The surface this antibody Fv covers lies on the MPN domain of UPF0758 protein Clos_1766, from Alkaliphilus oremlandii. It centres on the target's C-terminal stretch, where charged and hydrophobic side chains sit together, and extends to the N-terminus and to a proline-rich loop with the helix that follows it.

Target sequence: KIKGPDDVSNLLMEEMRYLNKEIFNILLLTTKHDIIAIENISVGSLNASIVHPREVFNRAIKRSSSAIILAHNHPSGDPNPSGEDINITKRLIEAGNIIGISVLDHIIIGDGVYFSMKEHKLI

Starting design: VH: QVQLVQSGAEVKKPGSSVKVSCKASGYTSGFAAMSWVRQAPGQGLEYLGYIYIDTGETNYNDKFKGRVTITADKSTSTAYMELSSLRSEDTAVYYCARVTVPSGRRWKMVWGQGTMVTVSS VL: DVVMTQSPLSLPVTLGQPASISCRSSQSLADDFDRYQLYWFQQRPGQSPRRLIYKASNRDSGVPDRFSGSGSGTDFTLKISRVEAEDVGVYYCMQDLKFPFTFGQGTKLEIK

The predicted pose of the binder on its target:
């Protein structure tokens, strides 16, 4: 069960902090925030064409998800978001609101540190 | 450790504009937002808006409806708040505040000393 | 906008006695993880505000343990177990669940 961004970090940090490529994953959640699955959406540099609402919500709908959490890593070790990270997130939130599957947060994994967009009021 | 130093007091006429600066001194690490809050004499606190210095992204309180503009100069670690079409009810102390969550769960918050803006004819 | 209502607005207290300030929001301040986006600030006379409590119940660094926050949903309380002379000032609650972030009207604490 996910109770906040620390739980996502505890789950993913060791797996993602040392990767040399950007990996974009989604955590698929029940209404009680239990994890249904963690699915990879892309490998390599992120952009809106690759991380598209169609791809994300197809996975979420097929798993009957109530909510999702976005997570990706920065190989540099710096978890601060780029402008494109923020834009992708806002686009997915808009789509989720229409579809009825909430995007609860976007967690960026760095080298032993993370950034939560929700905690920083970006979303 | 981090200090926020604001520009000095201003006396303005109705209809004009004011631009208040807020410079962060000392080492600043982590992703940071700079907020602007005001307090009319003898009154409570009112939130104007904020800017994320690294990205330039802003959010404004619609109460001010296009009269407030918040900007930042990343190279000098300085944020600015400009309030246009000033009215007498804009007389207030204007504060900047920096909120940082560098890594971990403990939020840090630092306030500037405040800038008195007086609007009178 | 989320309306924040404090009571009392004026709170005279005898030194060494407890004080309690109430804050009510017009809607629940719980986020999606049932964490309450409620903060308490202290403003001593002539000074900038200082954050005391974040996320309803967590003391900020350097805040004495005589300050505590509690509450859930729409109802929150700041307590001072033993009021000291330095506690004189105005206390504000604030929410940051929904923008614009909003403050209560303030509670002026005085020593009687």

Every structure and every effect on binding described here is predicted by computation, not measured. Binder residues carry H: for the heavy chain or L: for the light, and target residues have no prefix. Numbering runs sequentially along each chain.

At the start, H:Phe31 rests on the proline-rich loop and H:Tyr52 on the C-terminal stretch, while L:Phe33 lies against Ile2, Lys3, Gly4, His33, Ile69 and Leu104. Salt bridges join H:Glu57 to Lys90, L:Asp96 to Lys121, and both L:Arg35 and L:Lys55 to Glu119. This design is the first running best.

## Variant 1

H:Tyr52, in CDR-H2, hydrogen-bonds to the His120 backbone and leans on Leu122. What happens on mutating H:tyrosine 52 to histidine?

Result: The variant ranks far worse, and cannot be placed reliably on the target. The smaller, more polar ring probably suits Leu122 less well.

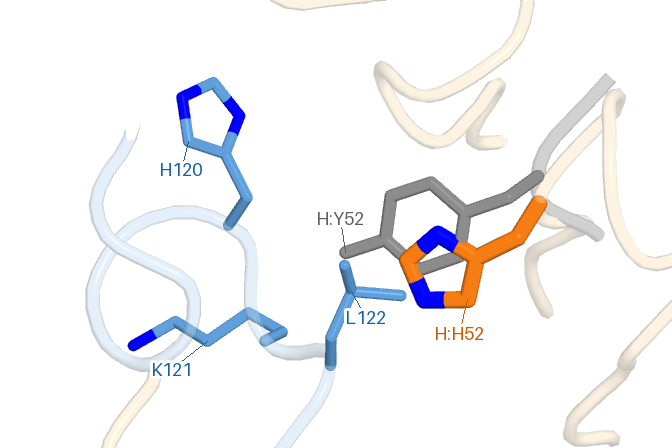
H:tyrosine 52 (gray, old) to histidine (orange, new), with target His120, Lys121 and Leu122 (blue). Each close-up shows one of several predicted models, with close polar atoms joined by dashes; only those that persist from model to model count as bonds in the text.

## Variant 2

H:Trp107, in CDR-H3, lies against Glu119. What if H:tryptophan 107 to glutamine accompanies H:tyrosine 52 to leucine, beside His120 and Leu122?

Result: Computed binding goes down sharply, leaving no dependable pose. Losing two aromatic contacts may be too much, though their effects cannot be separated.

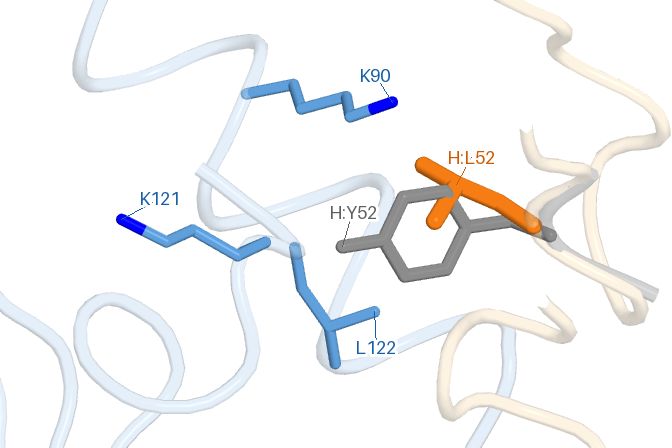
H:tyrosine 52 to leucine near Lys90, Lys121 and Leu122, with the old binder overlaid on the new pose.

## Variant 3

H:Gly30, in CDR-H1, only grazes Asn80. Does H:glycine 30 to threonine make a difference?

Result: It is predicted to be neutral, and is not kept. Threonine also just brushes Asn80. The backbones of H:Ser29 and H:Phe31 gain hydrogen bonds to that residue, perhaps merely replacing bonds to water.

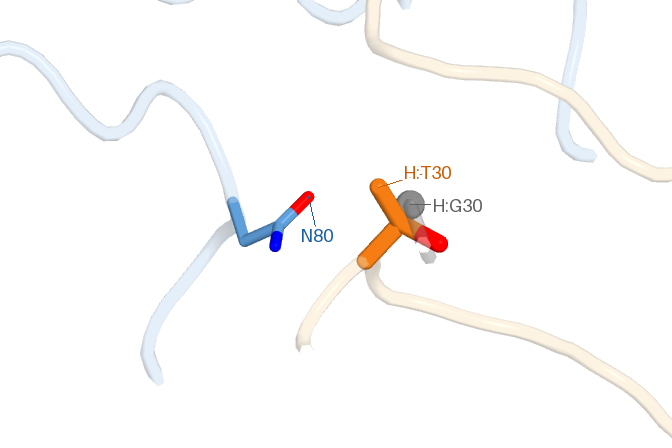
H:glycine 30 to threonine, beside Asn80.

## Variant 4

L:Asp96, in CDR-L3, holds Lys121 through a salt bridge, a backbone hydrogen bond and packing, while H:Tyr52 touches that lysine's two neighbours. How do L:aspartate 96 to glutamine and H:tyrosine 52 to glutamine fare?

Result: The pair comes out far behind in the prediction, with an uncertain pose. Glutamine supplies neither the charge nor the ring, and either loss could be responsible.

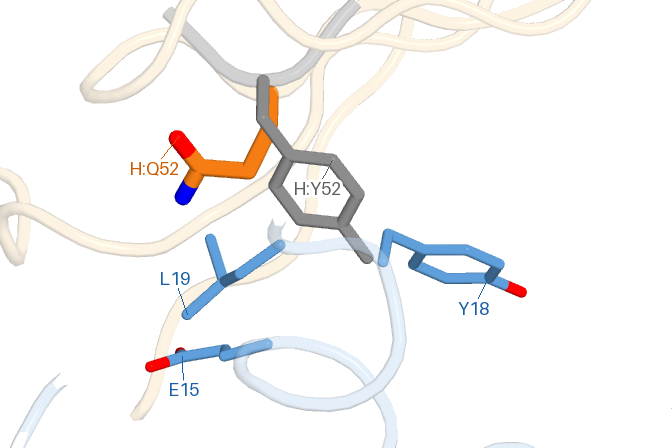
H:tyrosine 52 to glutamine, with Glu15, Tyr18 and Leu19 drawn and the old binder overlaid on the new pose.

## Variant 5

L:Arg35, in CDR-L1, forms a salt bridge with Glu119. What follows from L:arginine 35 to tyrosine?

Result: This single mutation is predicted to be strongly deleterious, and no trustworthy pose emerges. The positive charge likely matters, especially as L:Asp31 also sits near the acidic Glu119.

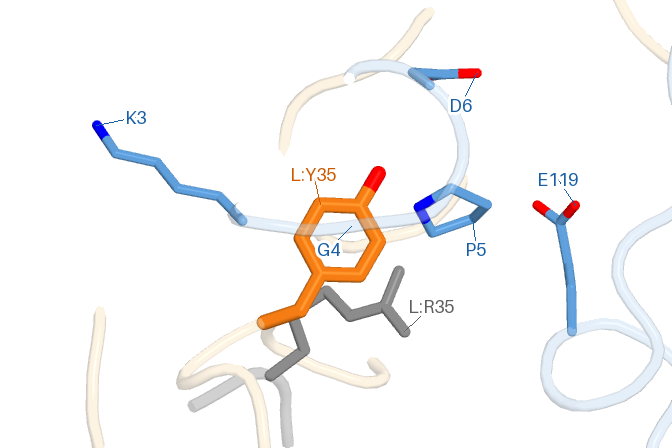
L:arginine 35 to tyrosine, with Lys3, Gly4, Pro5, Asp6 and Glu119.

## Variant 6

H:Arg105, in CDR-H3, has no lasting target contact, and L:Phe101, in CDR-L3, skims Lys121. What about H:arginine 105 to glycine with L:phenylalanine 101 to tyrosine?

Result: The variant ranks about level and is set aside. Each new residue touches as little as the old. Elsewhere, H:Ser103 gains Tyr114 while L:Phe33 loses Ile2 and His33, shifts that may cancel.

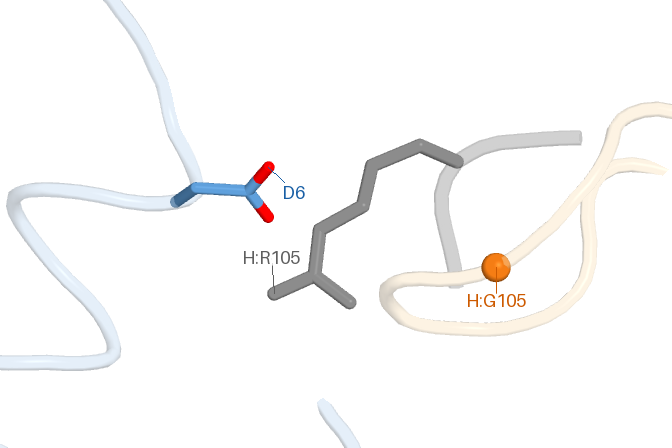
H:arginine 105 to glycine, with Asp6.

## Variant 7

H:Phe31 covers Asn80, Pro81 and Phe115, H:Ser103 grazes Val113, and L:Asp96 pairs with Lys121. What comes of H:phenylalanine 31 to leucine, H:serine 103 to methionine and L:aspartate 96 to tyrosine?

Result: Computed binding drops steeply, and the binder's placement becomes unreliable. The lost ring and the lost charge are both plausible causes.

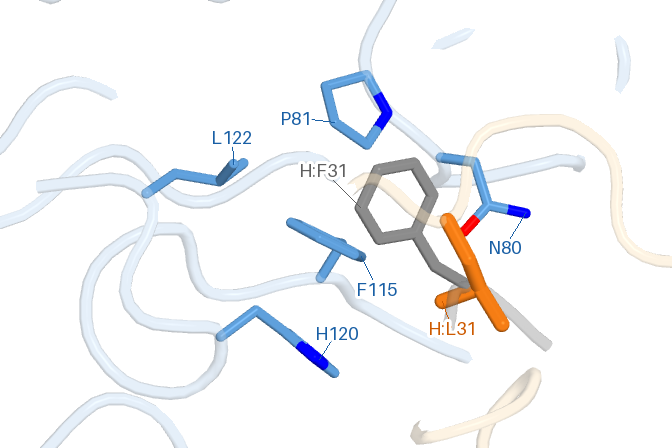
H:phenylalanine 31 to leucine, among Asn80, Pro81, Phe115, His120 and Leu122.

## Variant 8

H:Glu57, in CDR-H2, makes a salt bridge to Lys90. Does shortening it, H:glutamate 57 to aspartate, matter?

Result: Computed binding holds about steady, so the start remains the running best. Aspartate keeps the bridge, suggesting that either length can reach the flexible lysine.

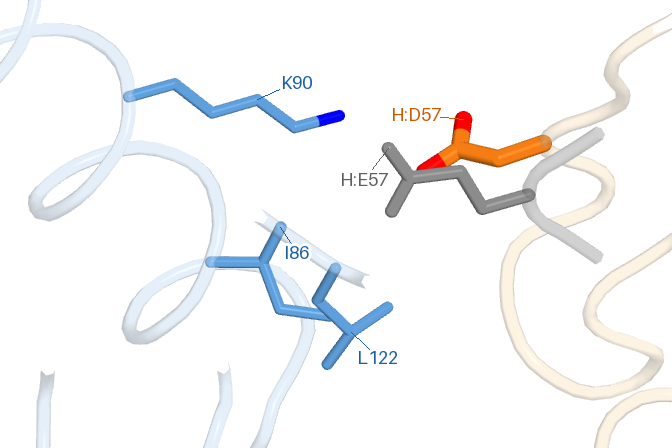
H:glutamate 57 to aspartate, with Ile86, Lys90 and Leu122.

## Variant 9

H:tyrosine 52 to leucine and H:tryptophan 107 to glutamine return, replacing the rings at His120, Leu122 and Glu119. What if L:aspartate 34 to glycine, at a CDR-L1 position without stable contact, joins them?

Result: The variant ranks far worse, with no credible pose. The glycine apparently cannot offset the other two mutations.

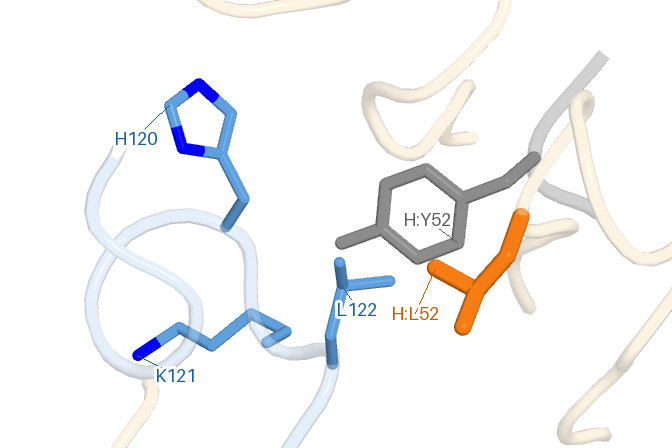
H:tyrosine 52 to leucine, with His120, Lys121 and Leu122.

## Variant 10

H:Ala33 in CDR-H1 and H:Gly104 in CDR-H3 make no persistent contact, and H:Ser103 just reaches Val113. How do H:alanine 33 to methionine, H:serine 103 to glycine and H:glycine 104 to asparagine fare?

Result: The trio comes out ahead in the prediction and becomes the running best. H:Gly103 brushes Val113 and Tyr114, H:Asn104 brushes Tyr114, and H:Met33 has no firm contact. CDR-H3 may fit this target strand better, but such light contacts explain little.

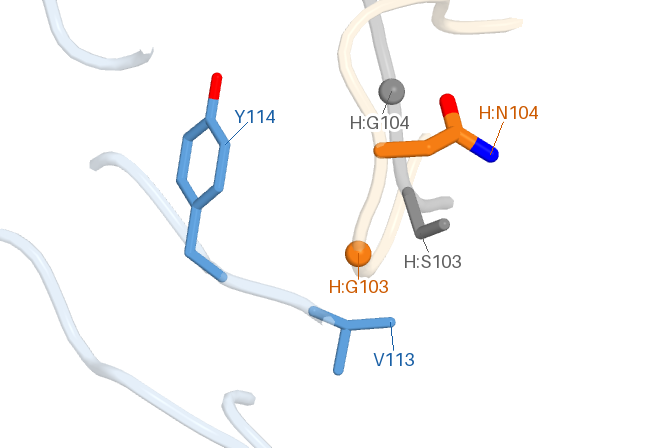
H:glycine 104 to asparagine and H:serine 103 to glycine, beside Val113 and Tyr114.

## Variant 11

H:Thr55, in CDR-H2, lightly touches Ile86. What does H:threonine 55 to valine, a methyl in place of a hydroxyl, do?

Result: Computed binding goes up, and the mutation is carried forward. Valine settles against Ser82 and Ile86, while H:Tyr50 gains a hydrogen bond to the Lys121 backbone. A nonpolar group of similar shape probably suits the isoleucine better.

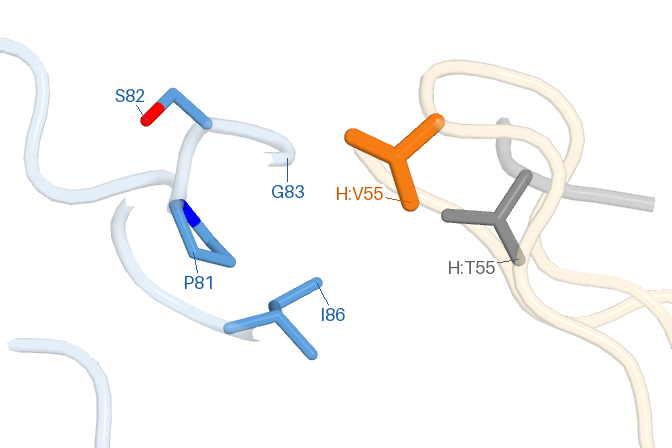
H:threonine 55 to valine, with Pro81, Ser82, Gly83 and Ile86.

## Variant 12

H:Tyr52 now packs against His120 as well as Leu122, keeping its hydrogen bond; H:Ala32 and H:Thr100 lack regular contacts. What of H:alanine 32 to proline, H:tyrosine 52 to leucine and H:threonine 100 to glutamate?

Result: The combination ranks worse. Leucine keeps Leu122 but loses His120. That may contribute, as may proline's constraint on the CDR-H1 backbone.

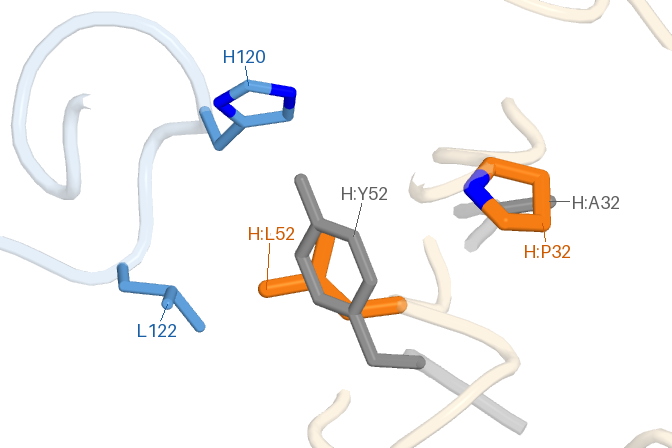
H:tyrosine 52 to leucine and H:alanine 32 to proline, with His120 and Leu122.

## Variant 13

L:Phe101 now rests against Lys121, between the two residues H:Tyr52 touches. What if H:tyrosine 52 to leucine comes with L:phenylalanine 101 to tyrosine?

Result: The pair is predicted to be neutral, and is not adopted. Leucine again keeps only Leu122, and L:Tyr101 merely grazes Lys121. H:Phe31 picks up His120 and Leu122, possibly compensating, so the H:Tyr52 hydrogen bond seems dispensable in this setting.

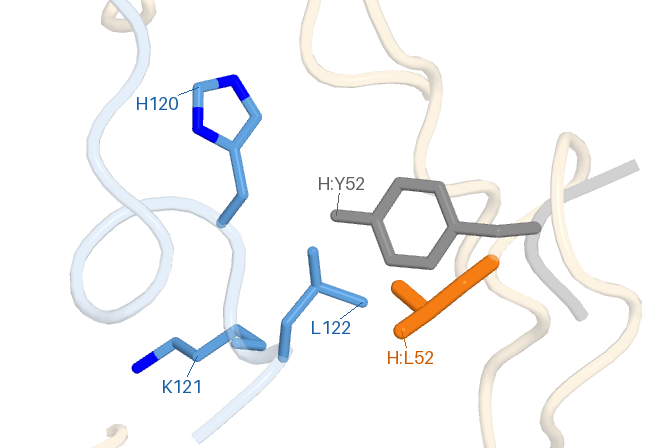
H:tyrosine 52 to leucine, beside His120, Lys121 and Leu122.

## Variant 14

Neither H:Ile53 nor H:Asp54, in CDR-H2, consistently touches the target. Do H:isoleucine 53 to phenylalanine and H:aspartate 54 to glutamate change anything?

Result: Computed binding goes down. The new residues make no firm contact either, but H:Tyr50 loses its bond to Lys121 and H:Glu57 leaves Leu122. The larger side chains may disturb the loop.

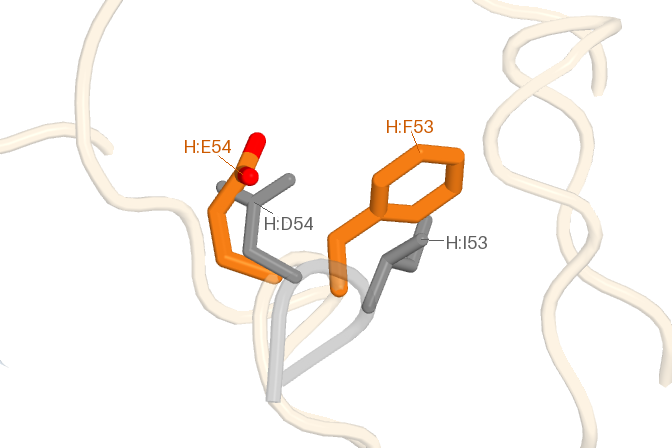
H:isoleucine 53 to phenylalanine and H:aspartate 54 to glutamate, with no target residue near enough to draw.

## Variant 15

H:Trp107 by now only skims Glu119, and H:Gly30 and H:Thr100 have no stable contact. How do H:glycine 30 to threonine, H:threonine 100 to glutamate and H:tryptophan 107 to glutamate fare?

Result: Together they are predicted to be beneficial, and all three enter the running best. None holds a lasting target contact, so the contacts do not explain the gain.

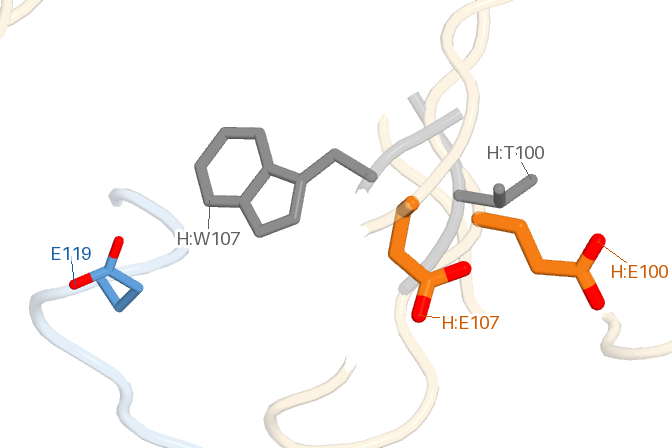
H:tryptophan 107 to glutamate and H:threonine 100 to glutamate, with Glu119.

## Variant 16

H:Tyr52 still engages His120 and Leu122, whereas H:Met109 and L:Asp34 lack regular contacts. What follows from H:tyrosine 52 to leucine, H:methionine 109 to glutamate and L:aspartate 34 to glycine?

Result: The variant falls far behind in the prediction. Leucine touches both residues without the hydrogen bond, and the other two remain unengaged. Since variant 13 tolerates leucine, its companions here may share the cost, perhaps by altering their loops.

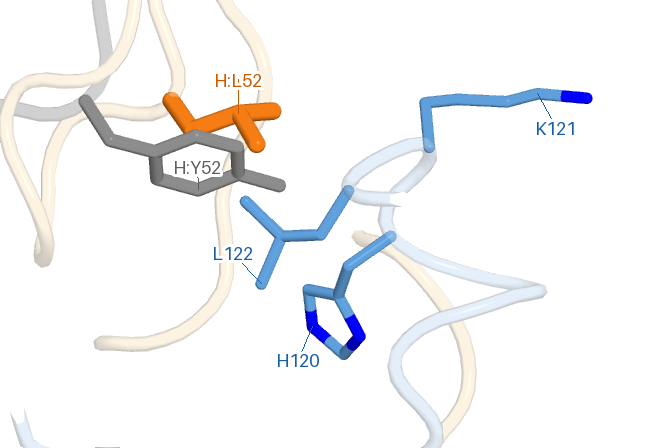
H:tyrosine 52 to leucine, near His120, Lys121 and Leu122.

## Variant 17

H:Phe31 sits on Asn80, Pro81 and Phe115, and H:Asn104 brushes Tyr114. What about H:phenylalanine 31 to leucine with H:asparagine 104 to leucine?

Result: The pair ranks far worse. Yet H:Leu31 keeps the same partners and H:Leu104 meets Gly112 and Val113, so these contacts give no clear explanation. Leucine may imitate the flat ring poorly, or position 104 may need a polar group.

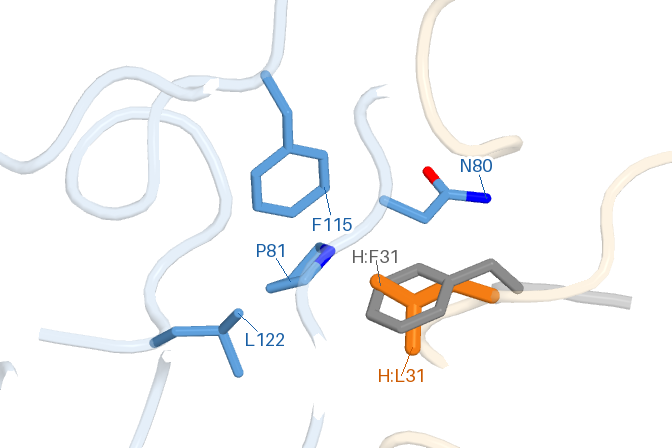
H:phenylalanine 31 to leucine, with Asn80, Pro81, Phe115 and Leu122.

## Variant 18

H:Ser29, in CDR-H1, and H:Pro102, in CDR-H3, both graze Asn80. What do H:serine 29 to alanine and H:proline 102 to leucine do?

Result: Computed binding goes up slightly, and both are kept. Neither new residue holds a contact, but H:Asn104 gains a hydrogen bond to the Tyr114 backbone. Removing proline may let CDR-H3 settle along that strand.

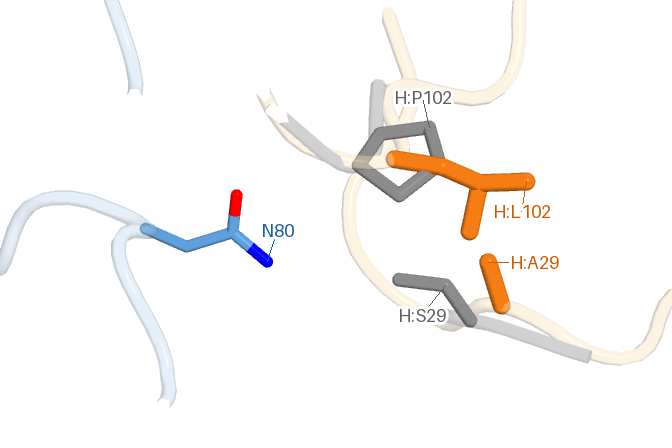
H:proline 102 to leucine and H:serine 29 to alanine, with Asn80.

## What the target wants

Variant 18 is the overall best, combining the mutations of variants 10, 11, 15 and 18, all in the heavy chain. It ranks far better than the start, and its interface is predicted with confidence.

Final design: VH: QVQLVQSGAEVKKPGSSVKVSCKASGYTATFAMMSWVRQAPGQGLEYLGYIYIDVGETNYNDKFKGRVTITADKSTSTAYMELSSLRSEDTAVYYCARVEVLGNRREKMVWGQGTMVTVSS VL: DVVMTQSPLSLPVTLGQPASISCRSSQSLADDFDRYQLYWFQQRPGQSPRRLIYKASNRDSGVPDRFSGSGSGTDFTLKISRVEAEDVGVYYCMQDLKFPFTFGQGTKLEIK

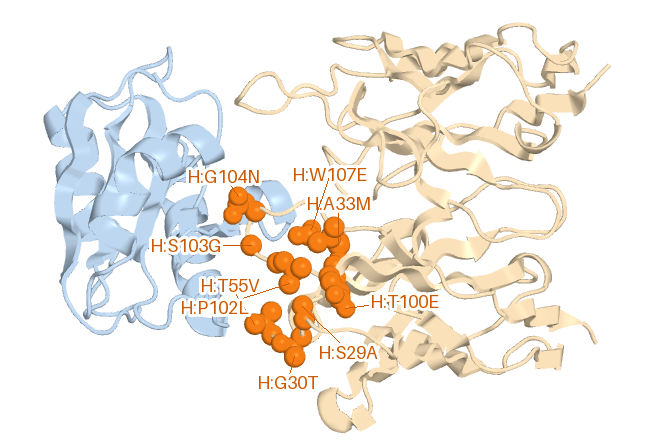
The final complex, with the target pale blue, the binder pale orange and side chains that differ from the start as orange spheres.

The predictions favor complementary charges: positive L:Arg35 and L:Lys55 at Glu119, negative L:Asp96 at Lys121, and either acid at H:57 facing Lys90. Only for L:Arg35 is removing the charge tested alone.

They also favor aromatic rings at H:31, over Pro81 and Phe115, and at H:52, against His120 and Leu122, although leucine passes at H:52 in one combination. L:Phe33, never varied, covers the N-terminal patch. A small nonpolar side chain at H:55, facing Ile86, gives the one gain traceable to a single mutation. Hydrogen bonds complete the modelled interface, including those from H:Tyr50, H:Tyr52 and H:Asn104 to the target's backbone.

The predictions argue against polar replacements for H:Tyr52, tyrosine in place of L:Arg35, and combinations that remove H:Phe31 or L:Asp96. Enlarging H:Ile53 and H:Asp54 together is also disfavored, even though neither steadily touches the target.